# Minibinder variants against the heme-degrading monooxygenase HmoA

The target was the bacterial heme-degrading monooxygenase HmoA.

Target sequence: MVLEVADLRAADGGGEAFESTIRHGLDAVLSTSRGFVGYQLRRSVESPDRYLLMIEWASVEDHTVGFRESAAYEQWSAIVRPVFRGAPNVEHFALRASSTSER

Starting binder sequence: SLAEKFFLTFAEFVSNTDKGDIPYLKKLFNKLEKLAKKIDSEFVKISLDIAKLMFKNAKMKFSGKPLTEKQKKEIKKDRKELRKLEGEVT

The two are predicted to dock like this:
Amino acid sequence: MVLEVADLRAADGGGEAFESTIRHGLDAVLSTSRGFVGYQLRRSVESPDRYLLMIEWASVEDHTVGFRESAAYEQWSAIVRPVFRGAPNVEHFALRASSTSER
Amino acid sequence: SLAEKFFLTFAEFVSNTDKGDIPYLKKLFNKLEKLAKKIDSEFVKISLDIAKLMFKNAKMKFSGKPLTEKQKKEIKKDRKELRKLEGEVT
């Protein structure tokens, strides 16, 4: 299990239009990919045009080989690139520690 | 806004290019063309070109007949052009 973290800039400054487009691509395209586990989209409080898209994959290879070489990647790329400002910065992280949130 | 409507319609179009419902894709593409005429945006122009190539390829893939060797070659060429157009959107 690995976490993809994509650091994004919204071309329109962010908001519901950007978020709706990203969610559509995630729900309609990415979620059907082999190894996809789930996602979170978080908006920066300090820089409202900045988002982190966090996607959990069963393995790095499911993302970097399976998805990136698929027709689904072409659909995803076509949907989201027009609403990004620049190329996203993407890295993968392994879980090393966690805790349950308290109330 | 008109641009927001365009890109949501574009996302719906793109996510359905592999479903085989060509009449629905045509309906969505016609909507994209109408919206694009009202929007002065380079991103909208490039996105419409992407949609046009995807629609062309979908019509070949879902014609009800196996792809000919000529059609396979054309689809490969069109995928290369799609990657080029997607790189122009930043």
């Amino acid at each position: 299990m690995v976490l993809e973290v994509a650091d994004l800039r919204a071309a329109d400054g962010g908001g519901e239009a950007f978020e709706s487009t990203i969610r559509h691509g995630l729900d309609a395209v990415l979620s059907t990919s082999r190894g996809f586990v789930g996602y979170q989209l978080r908006r920066s409080v300090e820089s409202p045009d900045r988002y982190l898209l966090m996607i959990e994959w069963a393995s790095v290879e499911d993302h970097t080989v399976g998805f990136r070489e698929s027709a689904a990647y072409e659909q995803w790329s076509a949907i989201v690139r027009p609403v990004f400002r620049g190329a996203p910065n993407v890295e993968h992280f392994a879980l090393r520690a966690s805790s349950t949130s308290e109330r | 806004s008109l641009a927001e409507k365009f890109f949501l319609t574009f996302a719906e179009f793109v996510s359905n290019t592999d479903k085989g419902d060509i009449p629905y894709l045509k309906k969505l593409f016609n909507k994209l063309e109408k919206l694009a005429k009202k929007i002065d945006s380079e991103f909208v122009k490039i996105s419409l070109d992407i949609a046009k190539l995807m629609f062309k390829n979908a019509k070949m893939k879902f014609s009800g007949k196996p792809l000919t060797e000529k059609q396979k070659k054309e689809i490969k060429k069109d995928r290369k052009e799609l990657r080029k157009l997607e790189g122009e959107v930043t």

All structures and outcomes described here came from computed predictions, and no affinity was measured.

## Polar contacts and helix 2

The first design made the replacement R79S in binder helix 4, where Arg79 formed a salt bridge with the target's Glu74. Computed binding stayed about level, so the starting sequence remained the template, the best design so far on which each variant was built. Ser79 had no lasting contact with the target, suggesting that this salt bridge was dispensable.

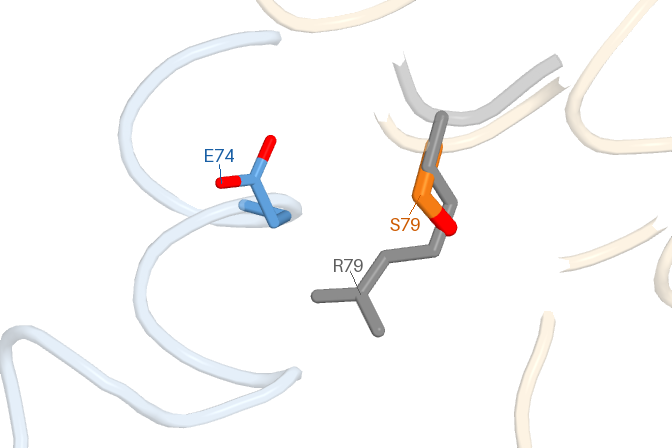
R79S is shown with the old side chain in gray, the new one in orange and the target's Glu74 in blue. Dashes in these pictures mark polar contacts in a single prediction; a bond that most other predictions lack is treated as absent in the text.

In helix 1, S15I replaced a serine that hydrogen-bonded to the target's His24. This was predicted to weaken binding and was dropped. The model could not place the binder reliably, perhaps because isoleucine lacks the hydroxyl and needs more room.

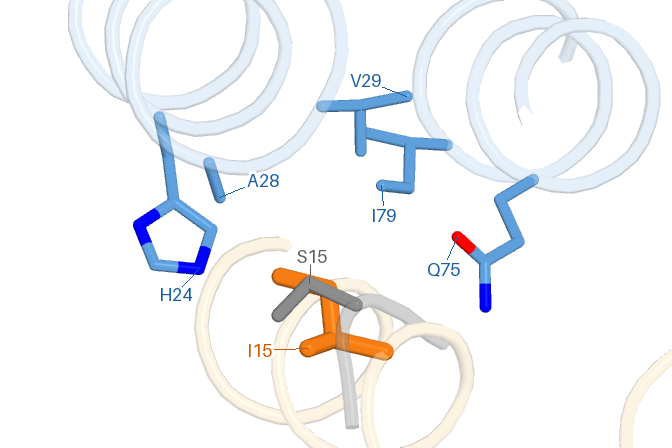
S15I is shown among the target's His24, Ala28, Val29, Gln75 and Ile79.

K27E reversed the charge of a helix 2 lysine that had no persistent target contact. The design was about as likely to bind, by the model, and the template stood. Glu27 also made no lasting contact, which probably explains why its charge mattered little.

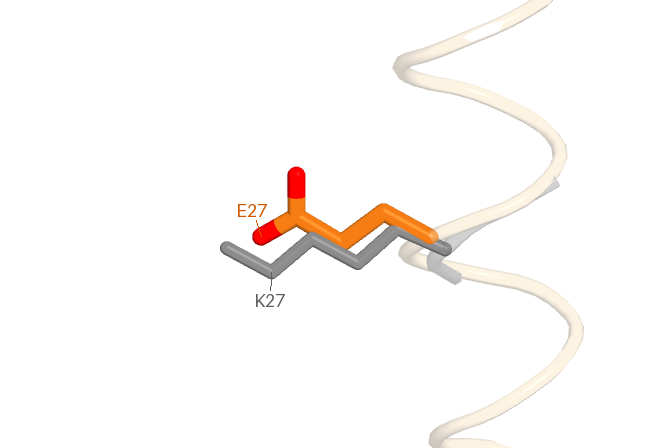
K27E is shown with no target residue near enough to draw.

## Around the target's Ala78

The binder's Met54, in helix 3, only grazed the target's Glu74 and Ala78. With M54K, computed binding went down sharply, and methionine stayed. No dependable bound arrangement emerged. Although Glu74 offered an opposite charge, partly burying a lysine may have cost more than any pairing could repay.

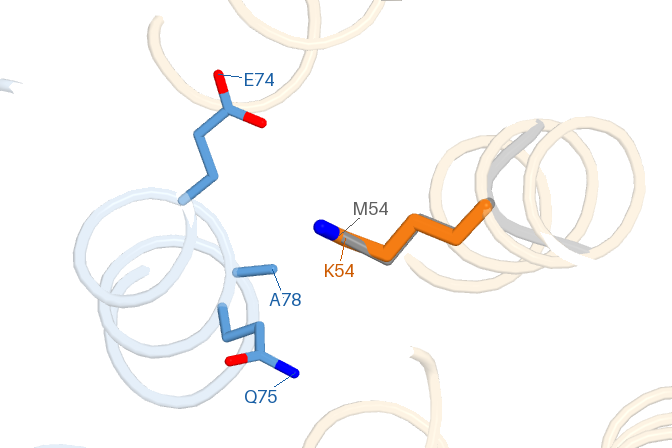
M54K is laid onto the earlier design's pose, beside the target's Glu74, Gln75 and Ala78.

M54W exchanged the same lightly touching methionine for tryptophan. The predicted stability of the complex hardly changed, and the replacement was not kept. Trp54 rested against the target's Glu74, Gln75 and Ala78, but the cost of fitting so large a ring system may have offset the added contact.

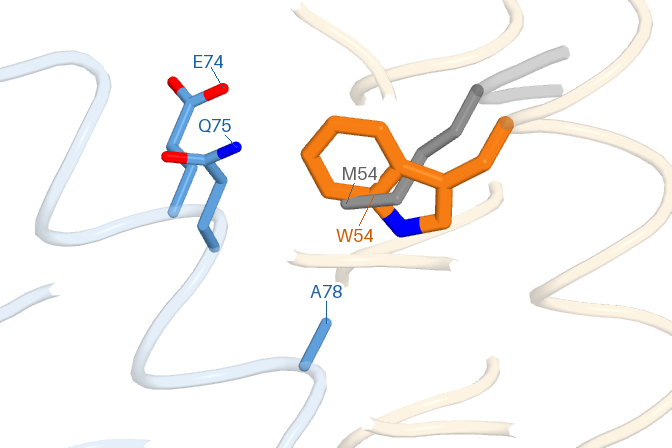
M54W is shown with the target's Glu74, Gln75 and Ala78.

F10I changed a helix 1 phenylalanine that lay against the target's Ala78. It was predicted to destabilize the complex and was set aside. The binder's position became uncertain, so contacts offered no explanation. One possibility is that isoleucine, which branches next to the backbone, fitted this helical site poorly.

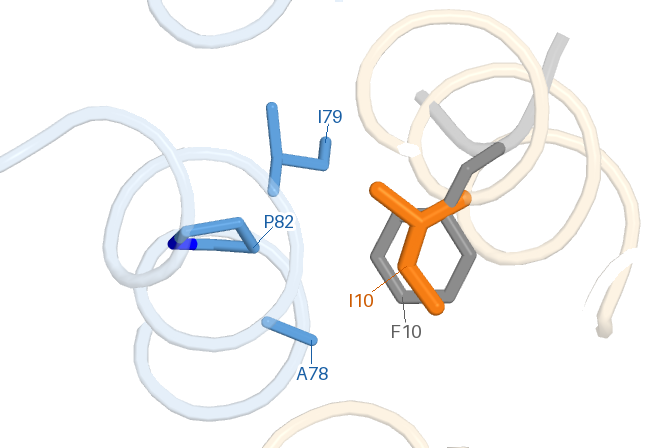
F10I is shown near the target's Ala78, Ile79 and Pro82.

## Near the ends of the binder chain

Early in helix 1, E4S replaced a glutamate that leaned on the target's Ala17. Computed binding went up, and this design became the template. Ser4 only brushed Ala17, so the benefit may have come from removing a long, charged side chain from beside a nonpolar one.

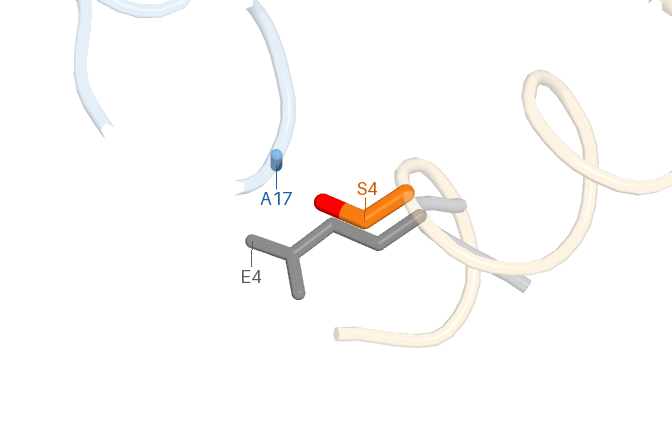
E4S is shown beside the target's Ala17.

One helical turn along, L8Q altered a leucine in contact with the target's Ser20. By the model, the design was far less likely to bind, and Leu8 was retained. No convincing complex was predicted. Glutamine is similar in size but polar, which suggests that this site depended on nonpolar packing.

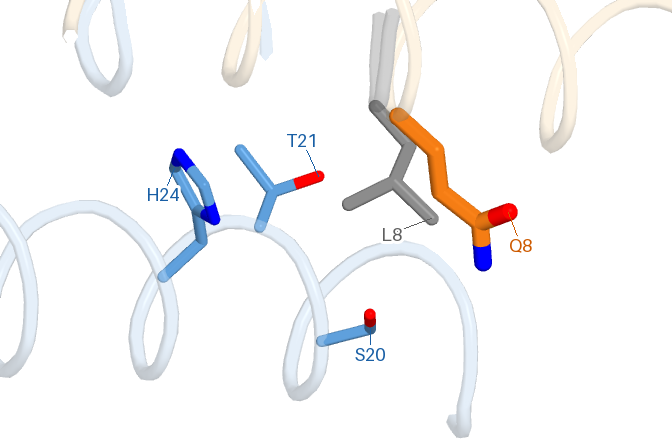
L8Q is shown with the target's Ser20, Thr21 and His24.

T90Q changed the binder's C-terminal threonine, which hydrogen-bonded to the target's Arg81 and touched its Ala87. Computed binding was essentially unchanged, as was the template. Gln90 simply lay against Arg81, so the threonine's particular contacts probably contributed little.

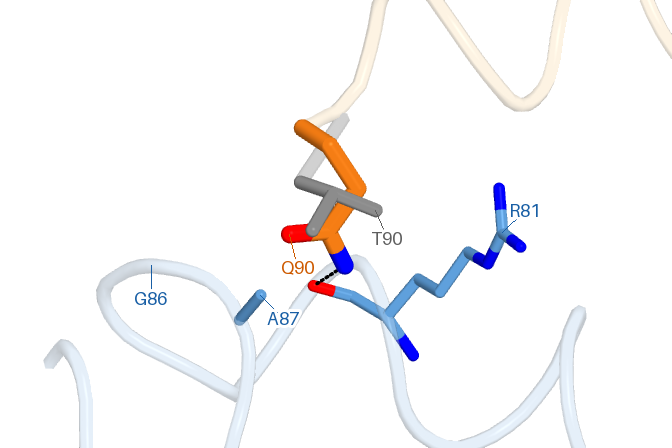
T90Q is shown by the target's Arg81, Gly86 and Ala87.

## Around the target's Gln75 and His24

In the loop after helix 1, D18Y replaced an aspartate that hydrogen-bonded to the target's Gln75. It was predicted to weaken binding greatly and was discarded. The model found no reliable docking, possibly because the bulky ring crowded the target or disturbed the loop.

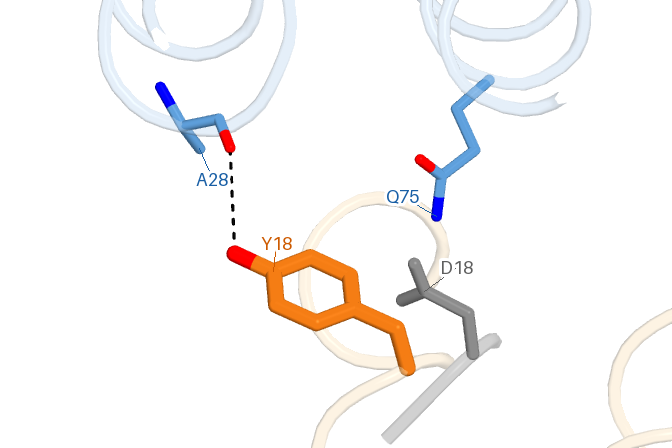
D18Y is shown with the target's Ala28 and Gln75.

V14N changed a helix 1 valine that nestled against the target's Gln75, Ala78 and Ile79 and made a backbone hydrogen bond to Gln75. Computed binding fell steeply, so Val14 stayed. The variant's contacts could not be assigned with confidence, but a polar amide was probably a poor match for the nonpolar Ala78 and Ile79.

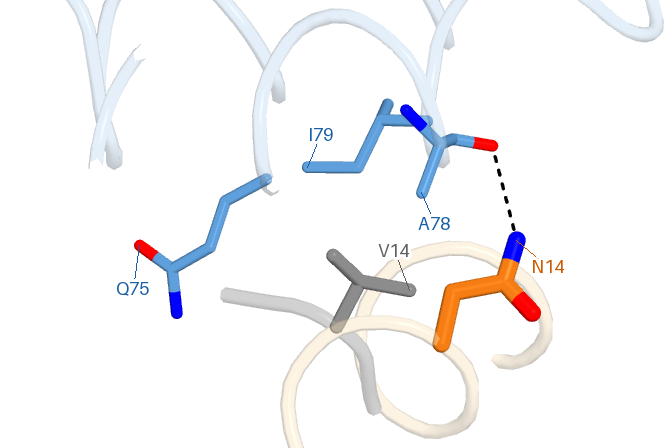
V14N is shown against the target's Gln75, Ala78 and Ile79.

D18I returned to the loop aspartate that bonded to the target's Gln75. The replacement was predicted to destabilize the complex severely and was not adopted. As with tyrosine, the bound arrangement was unclear. Both results suggest that this loop disfavored larger hydrophobic residues, though neither shows that the hydrogen bond itself was essential.

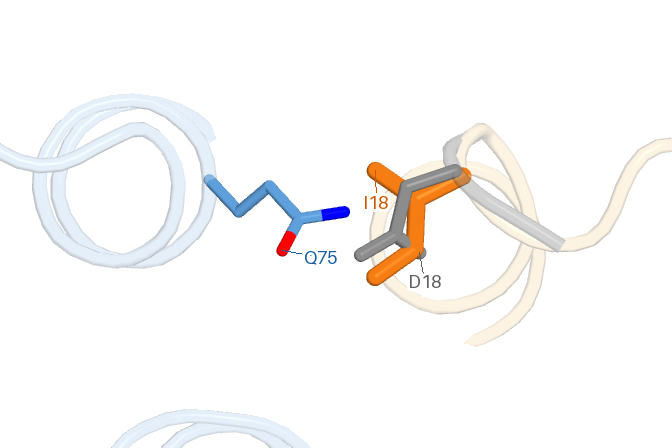
D18I is shown next to the target's Gln75.

S15H put histidine in place of the serine that hydrogen-bonded to the target's His24. This design was much less likely to bind, by the model, and the template kept Ser15. No trustworthy placement was found. Since polar histidine and nonpolar isoleucine both fared badly, limited space seems a likely shared cause.

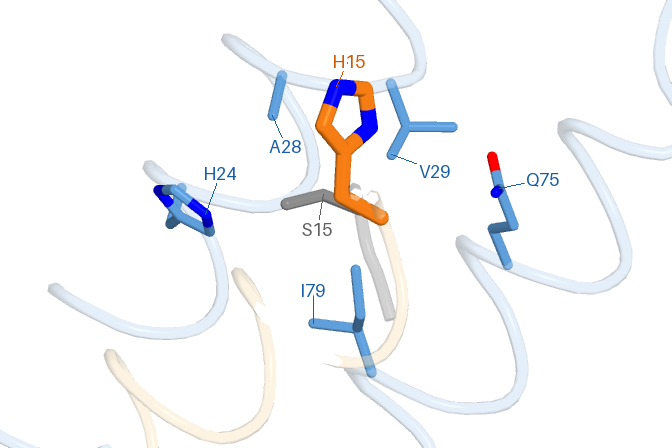
S15H is shown among the target's His24, Ala28, Val29, Gln75 and Ile79.

## Along the target's Glu74 and Ala78

M54F placed phenylalanine at the helix 3 site where methionine skimmed the target's Glu74 and Ala78. Computed binding went up markedly, and the replacement joined E4S in the template. Phe54 sat against the target's Glu74, Gln75 and Ala78. Elsewhere, the binder's Glu86 gained contact with the target's Ser77, while binder Val14 lost contact with target Ala78 and binder Asp18 lost its hydrogen bond to target Gln75. Tryptophan had reached the same residues in an earlier template without benefit, so the smaller ring may have fitted more comfortably.

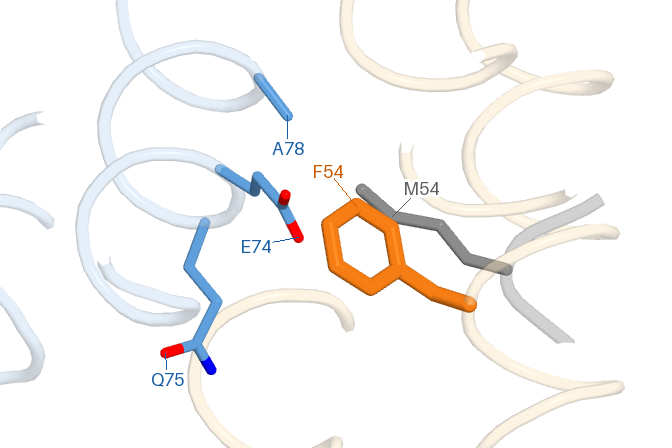
M54F is shown with the target's Glu74, Gln75 and Ala78.

F10N substituted asparagine for the helix 1 phenylalanine resting on the target's Ala78. It was predicted to strengthen binding and was carried into the template. Asn10 hydrogen-bonded to the backbone of Ala78, and the binder's Leu8, Val14 and Leu82 picked up contacts with the target's Thr21, Ala78 and Glu74, respectively. The short amide, offering a bond that isoleucine could not, may have let the helices settle closer to the target.

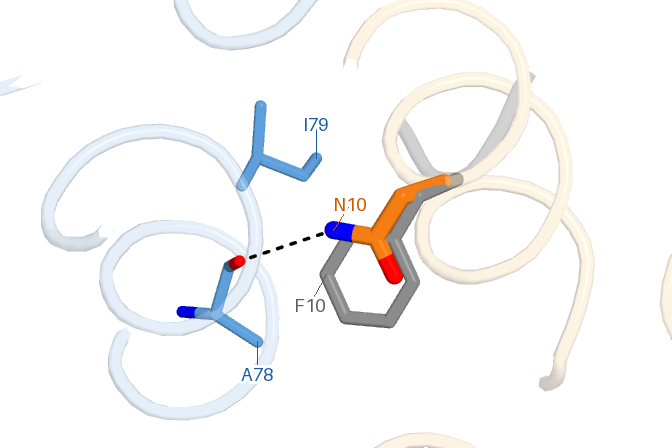
F10N is shown beside the target's Ala78 and Ile79.

In helix 4, R83E reversed the charge of an arginine that lay against the target's Glu74, formed a salt bridge with it, and hydrogen-bonded to the target backbone at Arg68 and Ser70. The complex was predicted to be strongly destabilized, and Arg83 was kept. The binder's Glu83 and Glu86 both ended up near the negative Glu74, while its Arg79 and Leu82 lost their contacts with that residue, including the Arg79 salt bridge. Charge repulsion probably loosened this whole patch.

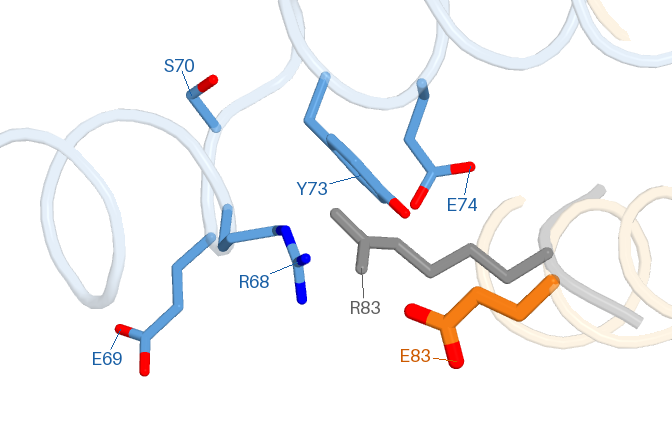
R83E is shown with the target's Arg68, Glu69, Ser70, Tyr73 and Glu74.

## The whole interface

The best design overall carried E4S, F10N and M54F, and its computed binding was far above that of the starting binder.

Its sequence: SLASKFFLTNAEFVSNTDKGDIPYLKKLFNKLEKLAKKIDSEFVKISLDIAKLFFKNAKMKFSGKPLTEKQKKEIKKDRKELRKLEGEVT

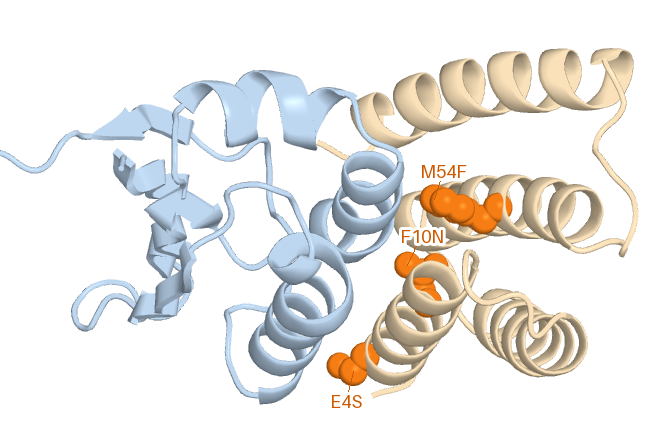
The whole final complex is shown with the target in pale blue, the binder in pale orange and the side chains that differ from the start as orange spheres.

The predictions favored a nonpolar face on binder helix 1. Phe7 met the target's Pro82 and Val83, Leu8 met its Ser20 and Thr21, Ala11 met its His24 and Ile79, and Val14 met its Gln75, Ala78 and Ile79. Small polar residues bordered this face, with the binder's Asn10, Ser15 and Thr17 hydrogen-bonding to the target's Ala78 backbone, His24 and Gln75, respectively. Serine was preferred to glutamate at binder position 4.

Beyond helix 1, the model favored phenylalanine at binder position 54 and a positive Arg83 facing the target's Glu74, with binder Leu82, Glu86 and Val89 extending the contact. Binder positions 27, 79 and 90 tolerated the replacements tried. The predictions argued against polar residues at binder positions 8 and 14, isoleucine at 10, larger side chains at 15, bulky hydrophobic ones at 18, lysine at 54 and a negative charge at 83.